Side-chain replacements in an antibody Fv against a Roseobacteraceae protein

The target, a cyclic nucleotide-binding domain-containing protein from Roseobacteraceae: MPNDSFKDFATSLYSPAERIEEIIPDDLTDLAHVTRALNVSVAGTVRVITAGGDESDVFIAAGVPFPLRVTRVLATGTSATGIRGLY

The starting Fv, numbered sequentially along its heavy (H:) and light (L:) chains: VH: QVQLVQSGAEVKKPGSSVKVSCKASGYTFYPLSIHWVRQAPGQGLEWIGYIRIGTGKAEYNQKFKDKATITADESTNTAYMELSSLRSEDTAVYYCARFTLRVSYWGQGTLVTVSS VL: DIQMTQSPSTLSASVGDRVTITCSASSSIRQIHWYQQKPGKAPKLLIYTTSKLESGVPARFSGSGSGTEFTLTISSLQPDDFATYYCHQTYLKPSTFGQGTKVEVK

In silico complex, binder last:
């Protein structure tokens, strides 16, 4: 198991994500954790509610982290697949 | 970790209104959505609607749009549901709940009884 | 609206039995949740996201399914498992529950 030189540091907004979870889009259920970024396997539109309270969509390219603090990923209006929340 | 604590049971006459509260405490600093669900005696569960506390935006099951008004007070992390023009059919236990992709938290329920 | 239909509505069983409850959705959904409810208490989450056990839920509970057909299974019924079970979808508004399945002593 590799040593973690950063294990004792507090997380900031610019820190790399330490956790990842698959997101199944759902219109009425919040994520368990606010994301730092989203990642998708197949590019497409992702409709979200942000930590700031906005409900809108973004297009996300496959395989890249898209920085956005997200509280919900909606089923309606989302065409991207393989969606993961980094946090 | 998260607790949802609801106001106490109510007995109301037909035609009146009632306002049920749901205070979120514990782990959640900023509850994002609070849902309301009812259960009439001996019956199943029905979703009424929800509110996003931070924005005050509410959404309703169409069945309850003219019956229920959901509001929130962000400063106290409290959601409210007001039921208007009460009828005997509105007798039920009313729950508040928080749904996430991983866990759900439920209030203890508030019995609202409508009788003459 | 997505209707959720549970089968059976009532099930008589003995301790040790394998119990299977099904939930049919009127249109395809990605996931459902299962709740247990005992008289006088709020529903308790058992299974989230179709098949994942909530913390503290015994391993005898399992969930499976996809599309329109979902199943809750209790591999060996225990005395604490006599209760009413609900499936729940949050995919589209309005959120809907199945009508419930009461599991009672045979």

All structures and binding outcomes here are computed predictions, not measurements.

With H:p.Arg52Phe + L:p.Arg30Met, the Fv is predicted to bind less avidly than the starting design, which remains the parent sequence. H:Arg52 rests on target Ile49, hydrogen-bonds to the target's Gly53 backbone and forms a salt bridge with its Glu55. Phenylalanine lies against target Ile49 and Arg72 but can make neither polar link. Since methionine preserves the contact of L:Arg30 with target Ile24, the heavy-chain replacement is the likelier cause.

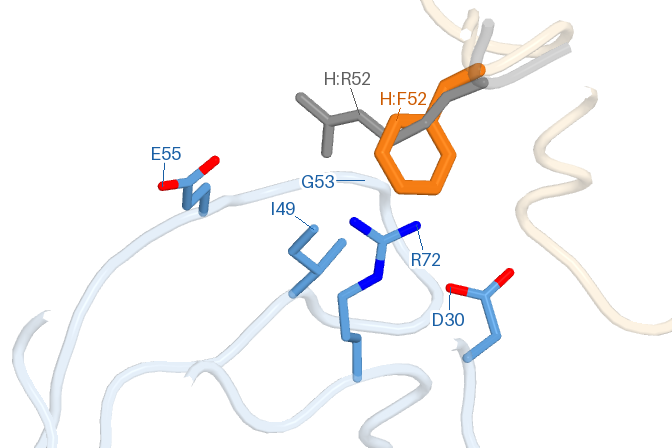
H:p.Arg52Phe is shown with the old side chain gray, the new one orange, and target residues including Ile49, Gly53, Glu55 and Arg72 blue. In every panel, a dashed line is a polar contact in that particular model; a bond that most other predictions lack is treated as absent in the text.

Against the parent sequence, H:p.Leu32Tyr + L:p.Arg30Lys likely loses heavily on predicted binding. H:Leu32 has no steady target contact, while L:Arg30 leans on target Ile24. The mutant cannot be placed on the target with confidence, so its contacts offer no explanation.

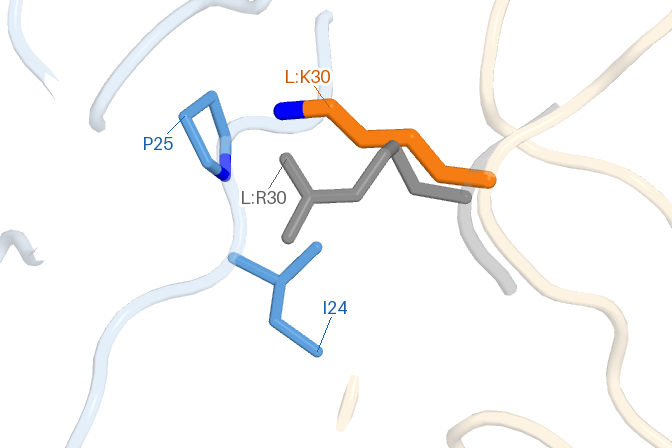
L:p.Arg30Lys is laid onto the parent's pose beside target Ile24 and Pro25.

After H:p.Thr55Glu + L:p.Tyr91Asn, the binder is expected to show a large loss in affinity. H:Thr55 only grazes target Gly53, whereas L:Tyr91 makes backbone hydrogen bonds with target Asp26 and Asp27 and covers Ala75. No reliable complex emerges. Added negative charge near an acidic surface and removal of the aromatic ring are both possible causes.

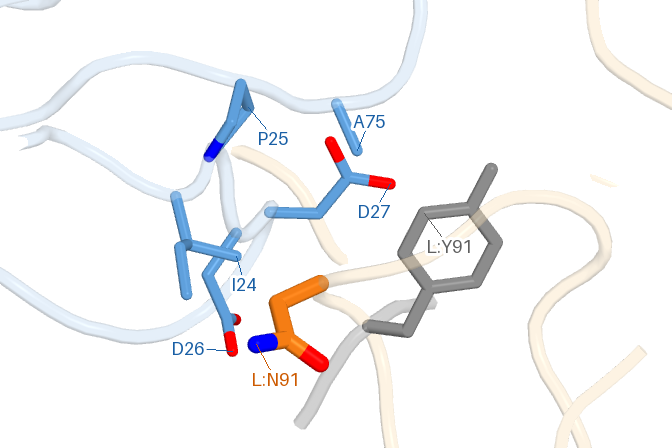
L:p.Tyr91Asn appears with target Asp26, Asp27 and Ala75.

Swap in H:p.Ser33Gly + L:p.Tyr91Trp and the Fv ends up a much weaker predicted binder. Glycine has no hydroxyl, so the hydrogen bonds from H:Ser33 to target Asp30 and Arg72 disappear. H:Arg52 also comes close to the like-charged target Arg72. Tryptophan retains the contacts of L:Tyr91, which suggests that losing the serine matters more.

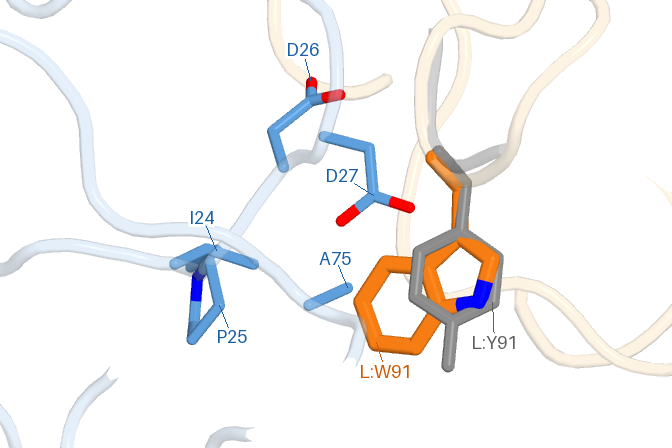
L:p.Tyr91Trp appears with target Asp26, Asp27 and Ala75.

With H:p.His35Leu + H:p.Thr100Leu, the Fv is predicted to bind far less avidly. H:His35 both presses against target Leu28 and hydrogen-bonds to its backbone, while H:Thr100 merely brushes target Thr29 to Leu31. A leucine side chain cannot supply the histidine's bond. That may matter, although the mutant's placement is too uncertain to tell.

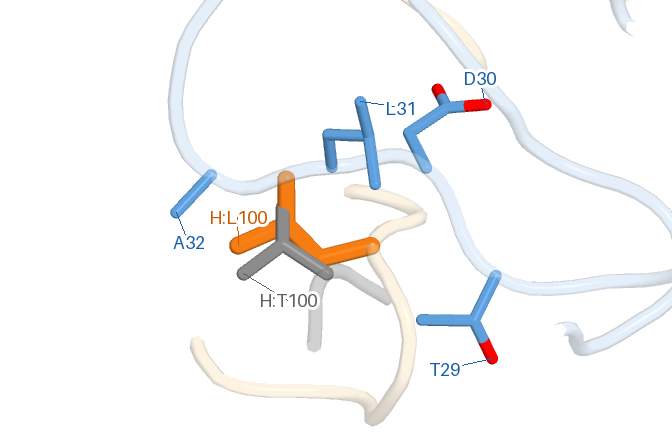
H:p.Thr100Leu is laid onto the parent's pose beside target Thr29 to Ala32.

Against the parent sequence, H:p.Phe99Asp + L:p.Leu92Val likely loses on modelled binding. H:Asp99 touches target Thr29 but lacks the phenylalanine's backbone hydrogen bond with target Asp30. The salt bridge from H:Arg98 to that aspartate goes too, plausibly because the new carboxylate repels it. Light-chain position 92 makes only glancing contact with either side chain.

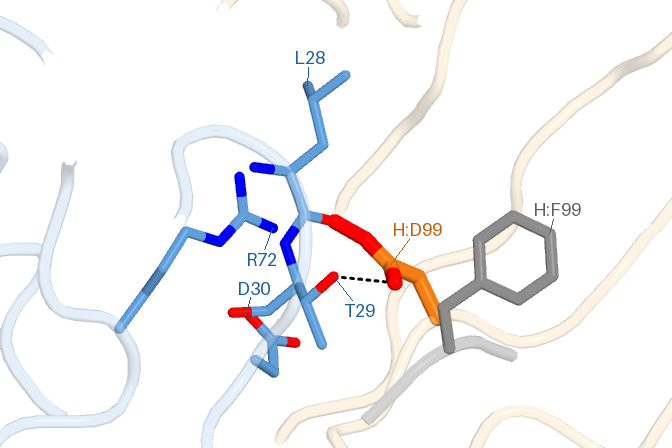
H:p.Phe99Asp is drawn with target Leu28, Thr29, Asp30 and Arg72.

After H:p.Arg52Leu + H:p.Thr100Val, computed affinity falls steeply. Leucine cannot reproduce the polar links from H:Arg52 to target Gly53 and Glu55, whereas H:Thr100 has little contact to lose. Suspicion therefore falls on position 52, though there is no dependable structure to check it against.

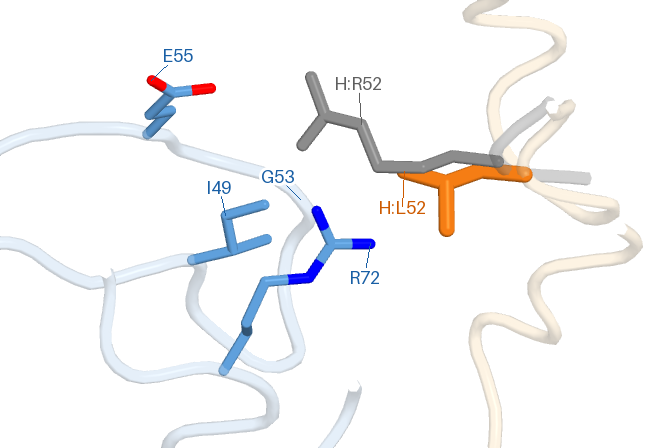
H:p.Arg52Leu is laid onto the parent's pose near target Ile49, Gly53 and Glu55.

Swap in H:p.Tyr50Ser + H:p.Phe99Trp and the Fv ends up a stronger predicted binder. Serine gives up the tyrosine's packing against target Leu28 and Arg72 and its hydrogen bond to the latter. Tryptophan keeps the backbone bond with target Asp30, and H:Glu59 no longer sits close to the like-charged target Glu55. Relief of that repulsion may help, and the smaller residue may make room for the larger, but their effects cannot be separated. This mutant becomes the parent sequence.

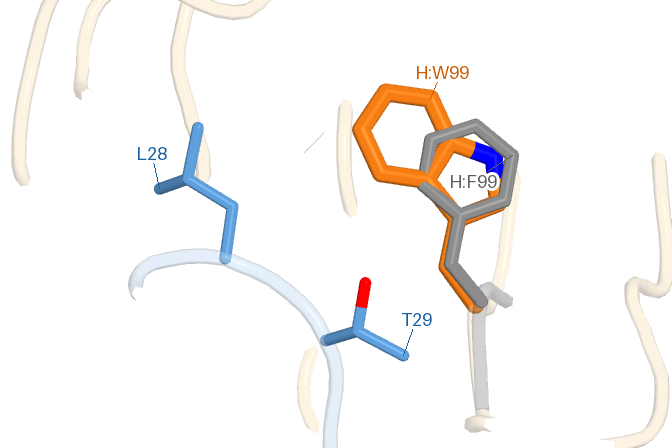
H:p.Phe99Trp is drawn with target Leu28 and Thr29.

With H:p.Phe29Ala + H:p.Pro31Gln, the Fv is expected to bind far less avidly than its new parent. Neither position grips the target before or after, although L:Tyr91 loses its backbone bond to target Asp26. The contacts explain little of so large a drop. Perhaps the phenylalanine and the rigid proline hold CDR-H1 in shape.

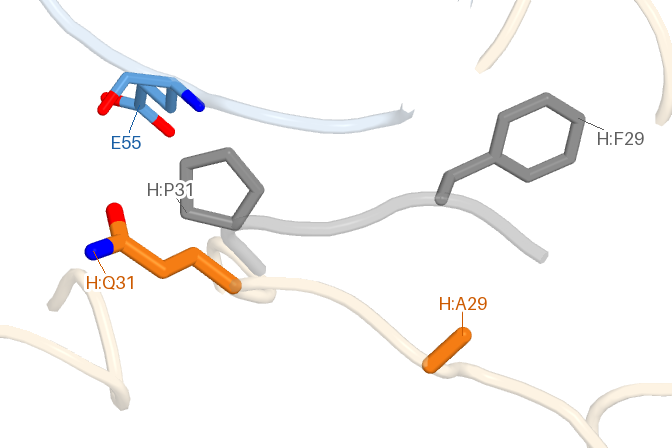
H:p.Phe29Ala + H:p.Pro31Gln is shown with target Glu55, the old binder laid onto the new pose.

Against the parent sequence, L:p.Tyr91Thr + L:p.Leu92Tyr likely wins on predicted binding. L:Thr91 keeps the backbone bond with target Asp27 but drops the contacts with Asp26 and Ala75. L:Tyr92 now settles on target Ala75, which leucine only skimmed, and L:Arg30 gains packing against target Pro25 and Ala75 and a hydrogen bond to the Ala75 backbone. Moving the ring along by one position may open space for that arginine. Both replacements are carried forward.

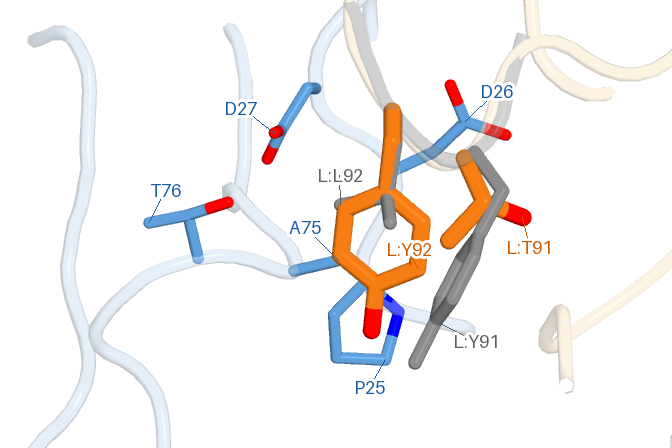
L:p.Tyr91Thr + L:p.Leu92Tyr appears with target Pro25, Asp26, Asp27 and Ala75.

After H:p.Ser33Tyr + L:p.Arg30Lys, the binder shows a predicted loss in affinity relative to the updated parent. Tyrosine trades the serine's hydrogen bond to target Arg72 for packing. Lysine keeps the arginine's packing but not its bond to the target Ala75 backbone, and H:Trp99 loses its backbone bond with target Asp30. Surface contact alone seems a poor substitute for these hydrogen bonds.

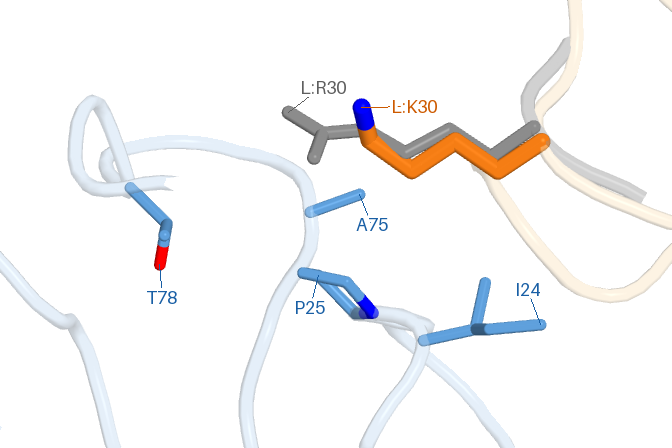
L:p.Arg30Lys is drawn with target Ile24, Pro25 and Ala75.

Swap in H:p.Arg52Ser + H:p.Arg98Asp and the modelled result is a much weaker binder. In this parent, H:Arg52 lies on target Ile49 and hydrogen-bonds to Thr71 and the Thr50 backbone, while H:Arg98 pairs with target Asp30. The mutant finds no convincing pose. Serine is presumably too short to reach, and aspartate would set negative charge against negative charge.

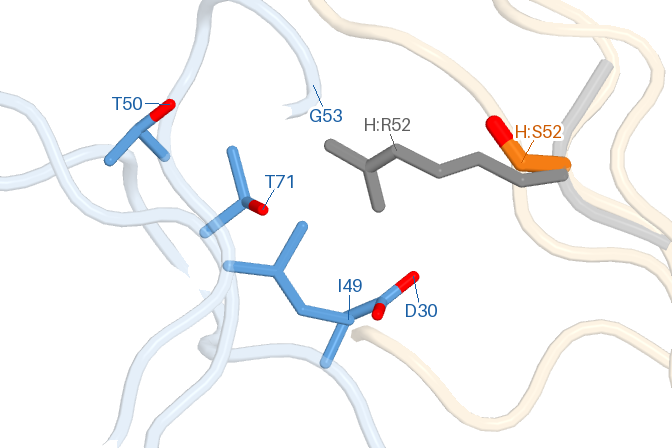
H:p.Arg52Ser is laid onto the parent's pose near target Ile49, Thr50 and Thr71.

With H:p.Arg52Glu + L:p.Tyr92Leu, the Fv is predicted to bind far less avidly. Glutamate reverses the charge of H:Arg52 and cannot donate its hydrogen bonds, while leucine removes the ring that rests on target Ala75. Either could hurt, and no trustworthy complex is available to distinguish them.

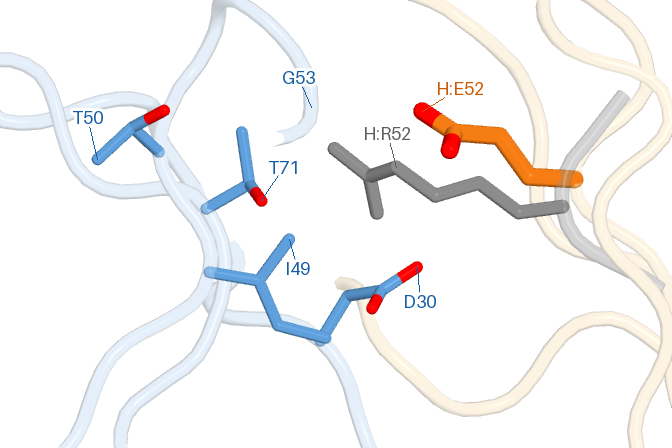
H:p.Arg52Glu is laid onto the parent's pose near target Ile49, Thr50 and Thr71.

Against the parent sequence, L:p.Gln31Leu + L:p.Thr91Lys likely loses on computed binding by a wide margin. Leucine still meets target Ile24 but forfeits the glutamine's hydrogen bond to target Asp26. L:Lys91 adds a backbone bond to that aspartate and reaches target Ala75, while L:Arg30 loses its bond to that alanine and its contact with target Pro25. New salt bridges to target Glu22 and Glu55 apparently do not compensate.

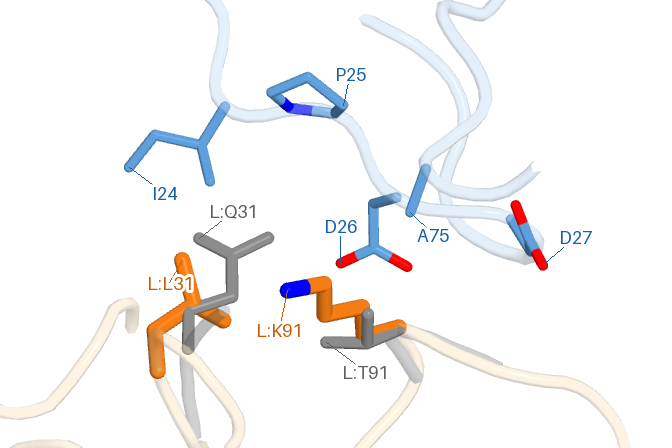
L:p.Gln31Leu + L:p.Thr91Lys appears with target Ile24 to Asp27 and Ala75.

After L:p.Arg30Lys + L:p.Thr90Val, a loss in affinity is expected. Lysine holds on to target Ile24 but not Pro25 or Ala75. Valine resembles threonine in shape but lacks its hydroxyl, so the hydrogen bond to target Asp26 becomes simple packing, even as a backbone bond to target Asp27 appears. Both the reduced contact and the carboxylate's lost partner may contribute.

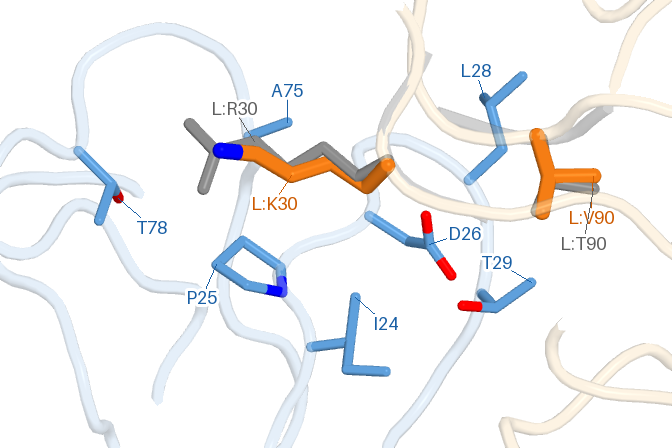
L:p.Arg30Lys + L:p.Thr90Val is drawn with target Ile24, Pro25, Asp26, Leu28 and Ala75.

Swap in H:p.Arg52Leu + L:p.Gln31Asn and the Fv ends up a far weaker predicted binder. It adopts a different pose, with H:Leu52 on target Ile24 instead of Ile49. L:Asn31 leaves target Ile24 and Asp26 and just reaches Arg72. Altering hydrogen-bonding residues on both chains may remove what keeps the Fv oriented.

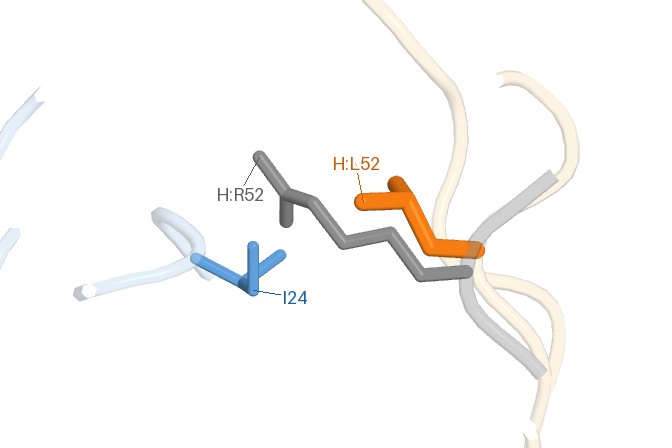
H:p.Arg52Leu is shown with target Ile24, the old binder laid onto the new pose.

With H:p.Thr100Val + L:p.Ser95Ala, the Fv is predicted to bind more avidly. Valine sits against target Ala32, which threonine only brushed, while light-chain position 95 stays at the fringe of target Leu28. L:Thr90 gains packing against that leucine. H:Arg52 exchanges its bond to target Thr71 for a salt bridge with target Glu55, which H:Lys57 releases. Removing hydroxyls beside nonpolar target residues plausibly helps, though neither replacement is tested alone. Both enter the parent sequence.

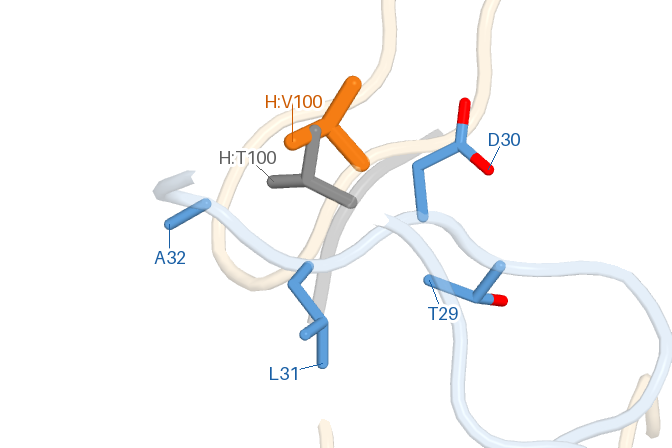
H:p.Thr100Val appears with target Thr29 to Ala32.

Against the parent sequence, H:p.Arg98Tyr + L:p.Gln31Glu likely loses heavily on predicted binding. Tyrosine abandons the salt bridge with target Asp30, and L:Glu31 leaves target Ile24 and Asp26 to pair with Arg72. The pose shifts, breaking backbone bonds to target Leu28 and Asp30. A more negative binder probably suits this acidic loop poorly, and neither replacement is kept.

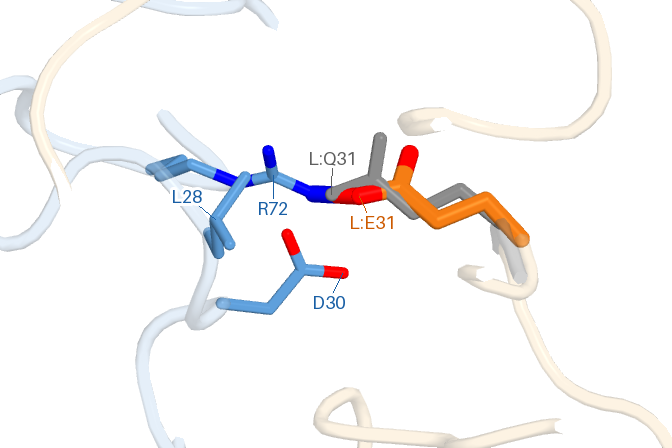
L:p.Gln31Glu is shown with target Leu28, Asp30 and Arg72, the old binder laid onto the new pose.

The best design overall carries H:p.Tyr50Ser + H:p.Phe99Trp + H:p.Thr100Val + L:p.Tyr91Thr + L:p.Leu92Tyr + L:p.Ser95Ala. Its interface is confidently modelled, and its predicted binding is far stronger than that of the start.

Its sequence: VH: QVQLVQSGAEVKKPGSSVKVSCKASGYTFYPLSIHWVRQAPGQGLEWIGSIRIGTGKAEYNQKFKDKATITADESTNTAYMELSSLRSEDTAVYYCARWVLRVSYWGQGTLVTVSS VL: DIQMTQSPSTLSASVGDRVTITCSASSSIRQIHWYQQKPGKAPKLLIYTTSKLESGVPARFSGSGSGTEFTLTISSLQPDDFATYYCHQTTYKPATFGQGTKVEVK

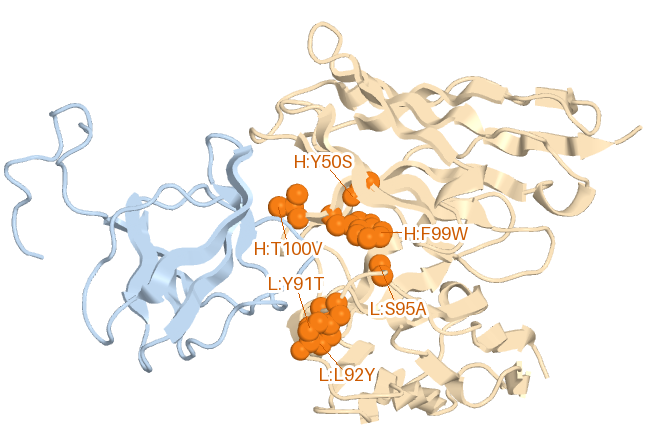
The whole final complex shows the target in pale blue and the binder in pale orange, with side chains that differ from the start as orange spheres.

The predictions favor a binder that holds the target loop from Ile24 to Ala32 by both backbone and side chains. L:Thr90, L:Thr91, H:Trp99 and H:Leu101 make main-chain hydrogen bonds along target Asp27, Leu28 and Asp30. The loop's acids suit donors and positive charge, with L:Gln31 and L:Thr90 serving target Asp26 and H:Arg98 serving target Asp30. Its nonpolar side chains suit close packing, with H:His35, H:Trp47 and H:Trp99 around target Leu28 and H:Val100 on target Ala32.

At the edges, the favored design has long arginines, H:Arg52 across target Ile49 and Glu55, H:Arg102 at target Glu21, and L:Arg30 along target Ile24 and Pro25. It also offers the small hydroxyl of H:Ser33 to target Arg72 and the ring of L:Tyr92 to target Ala75.

Because the replacements come in pairs, each single-position preference is an inference. Within that limit, the predictions argue against replacing H:Arg52, H:Arg98 or L:Arg30, the last even with lysine, and against disturbing H:Phe29 and H:Pro31, which rest on target Thr71 in the final complex. They also disfavor adding acidic residues to the binding face and putting nonpolar side chains where the target's aspartates find their hydrogen-bond partners.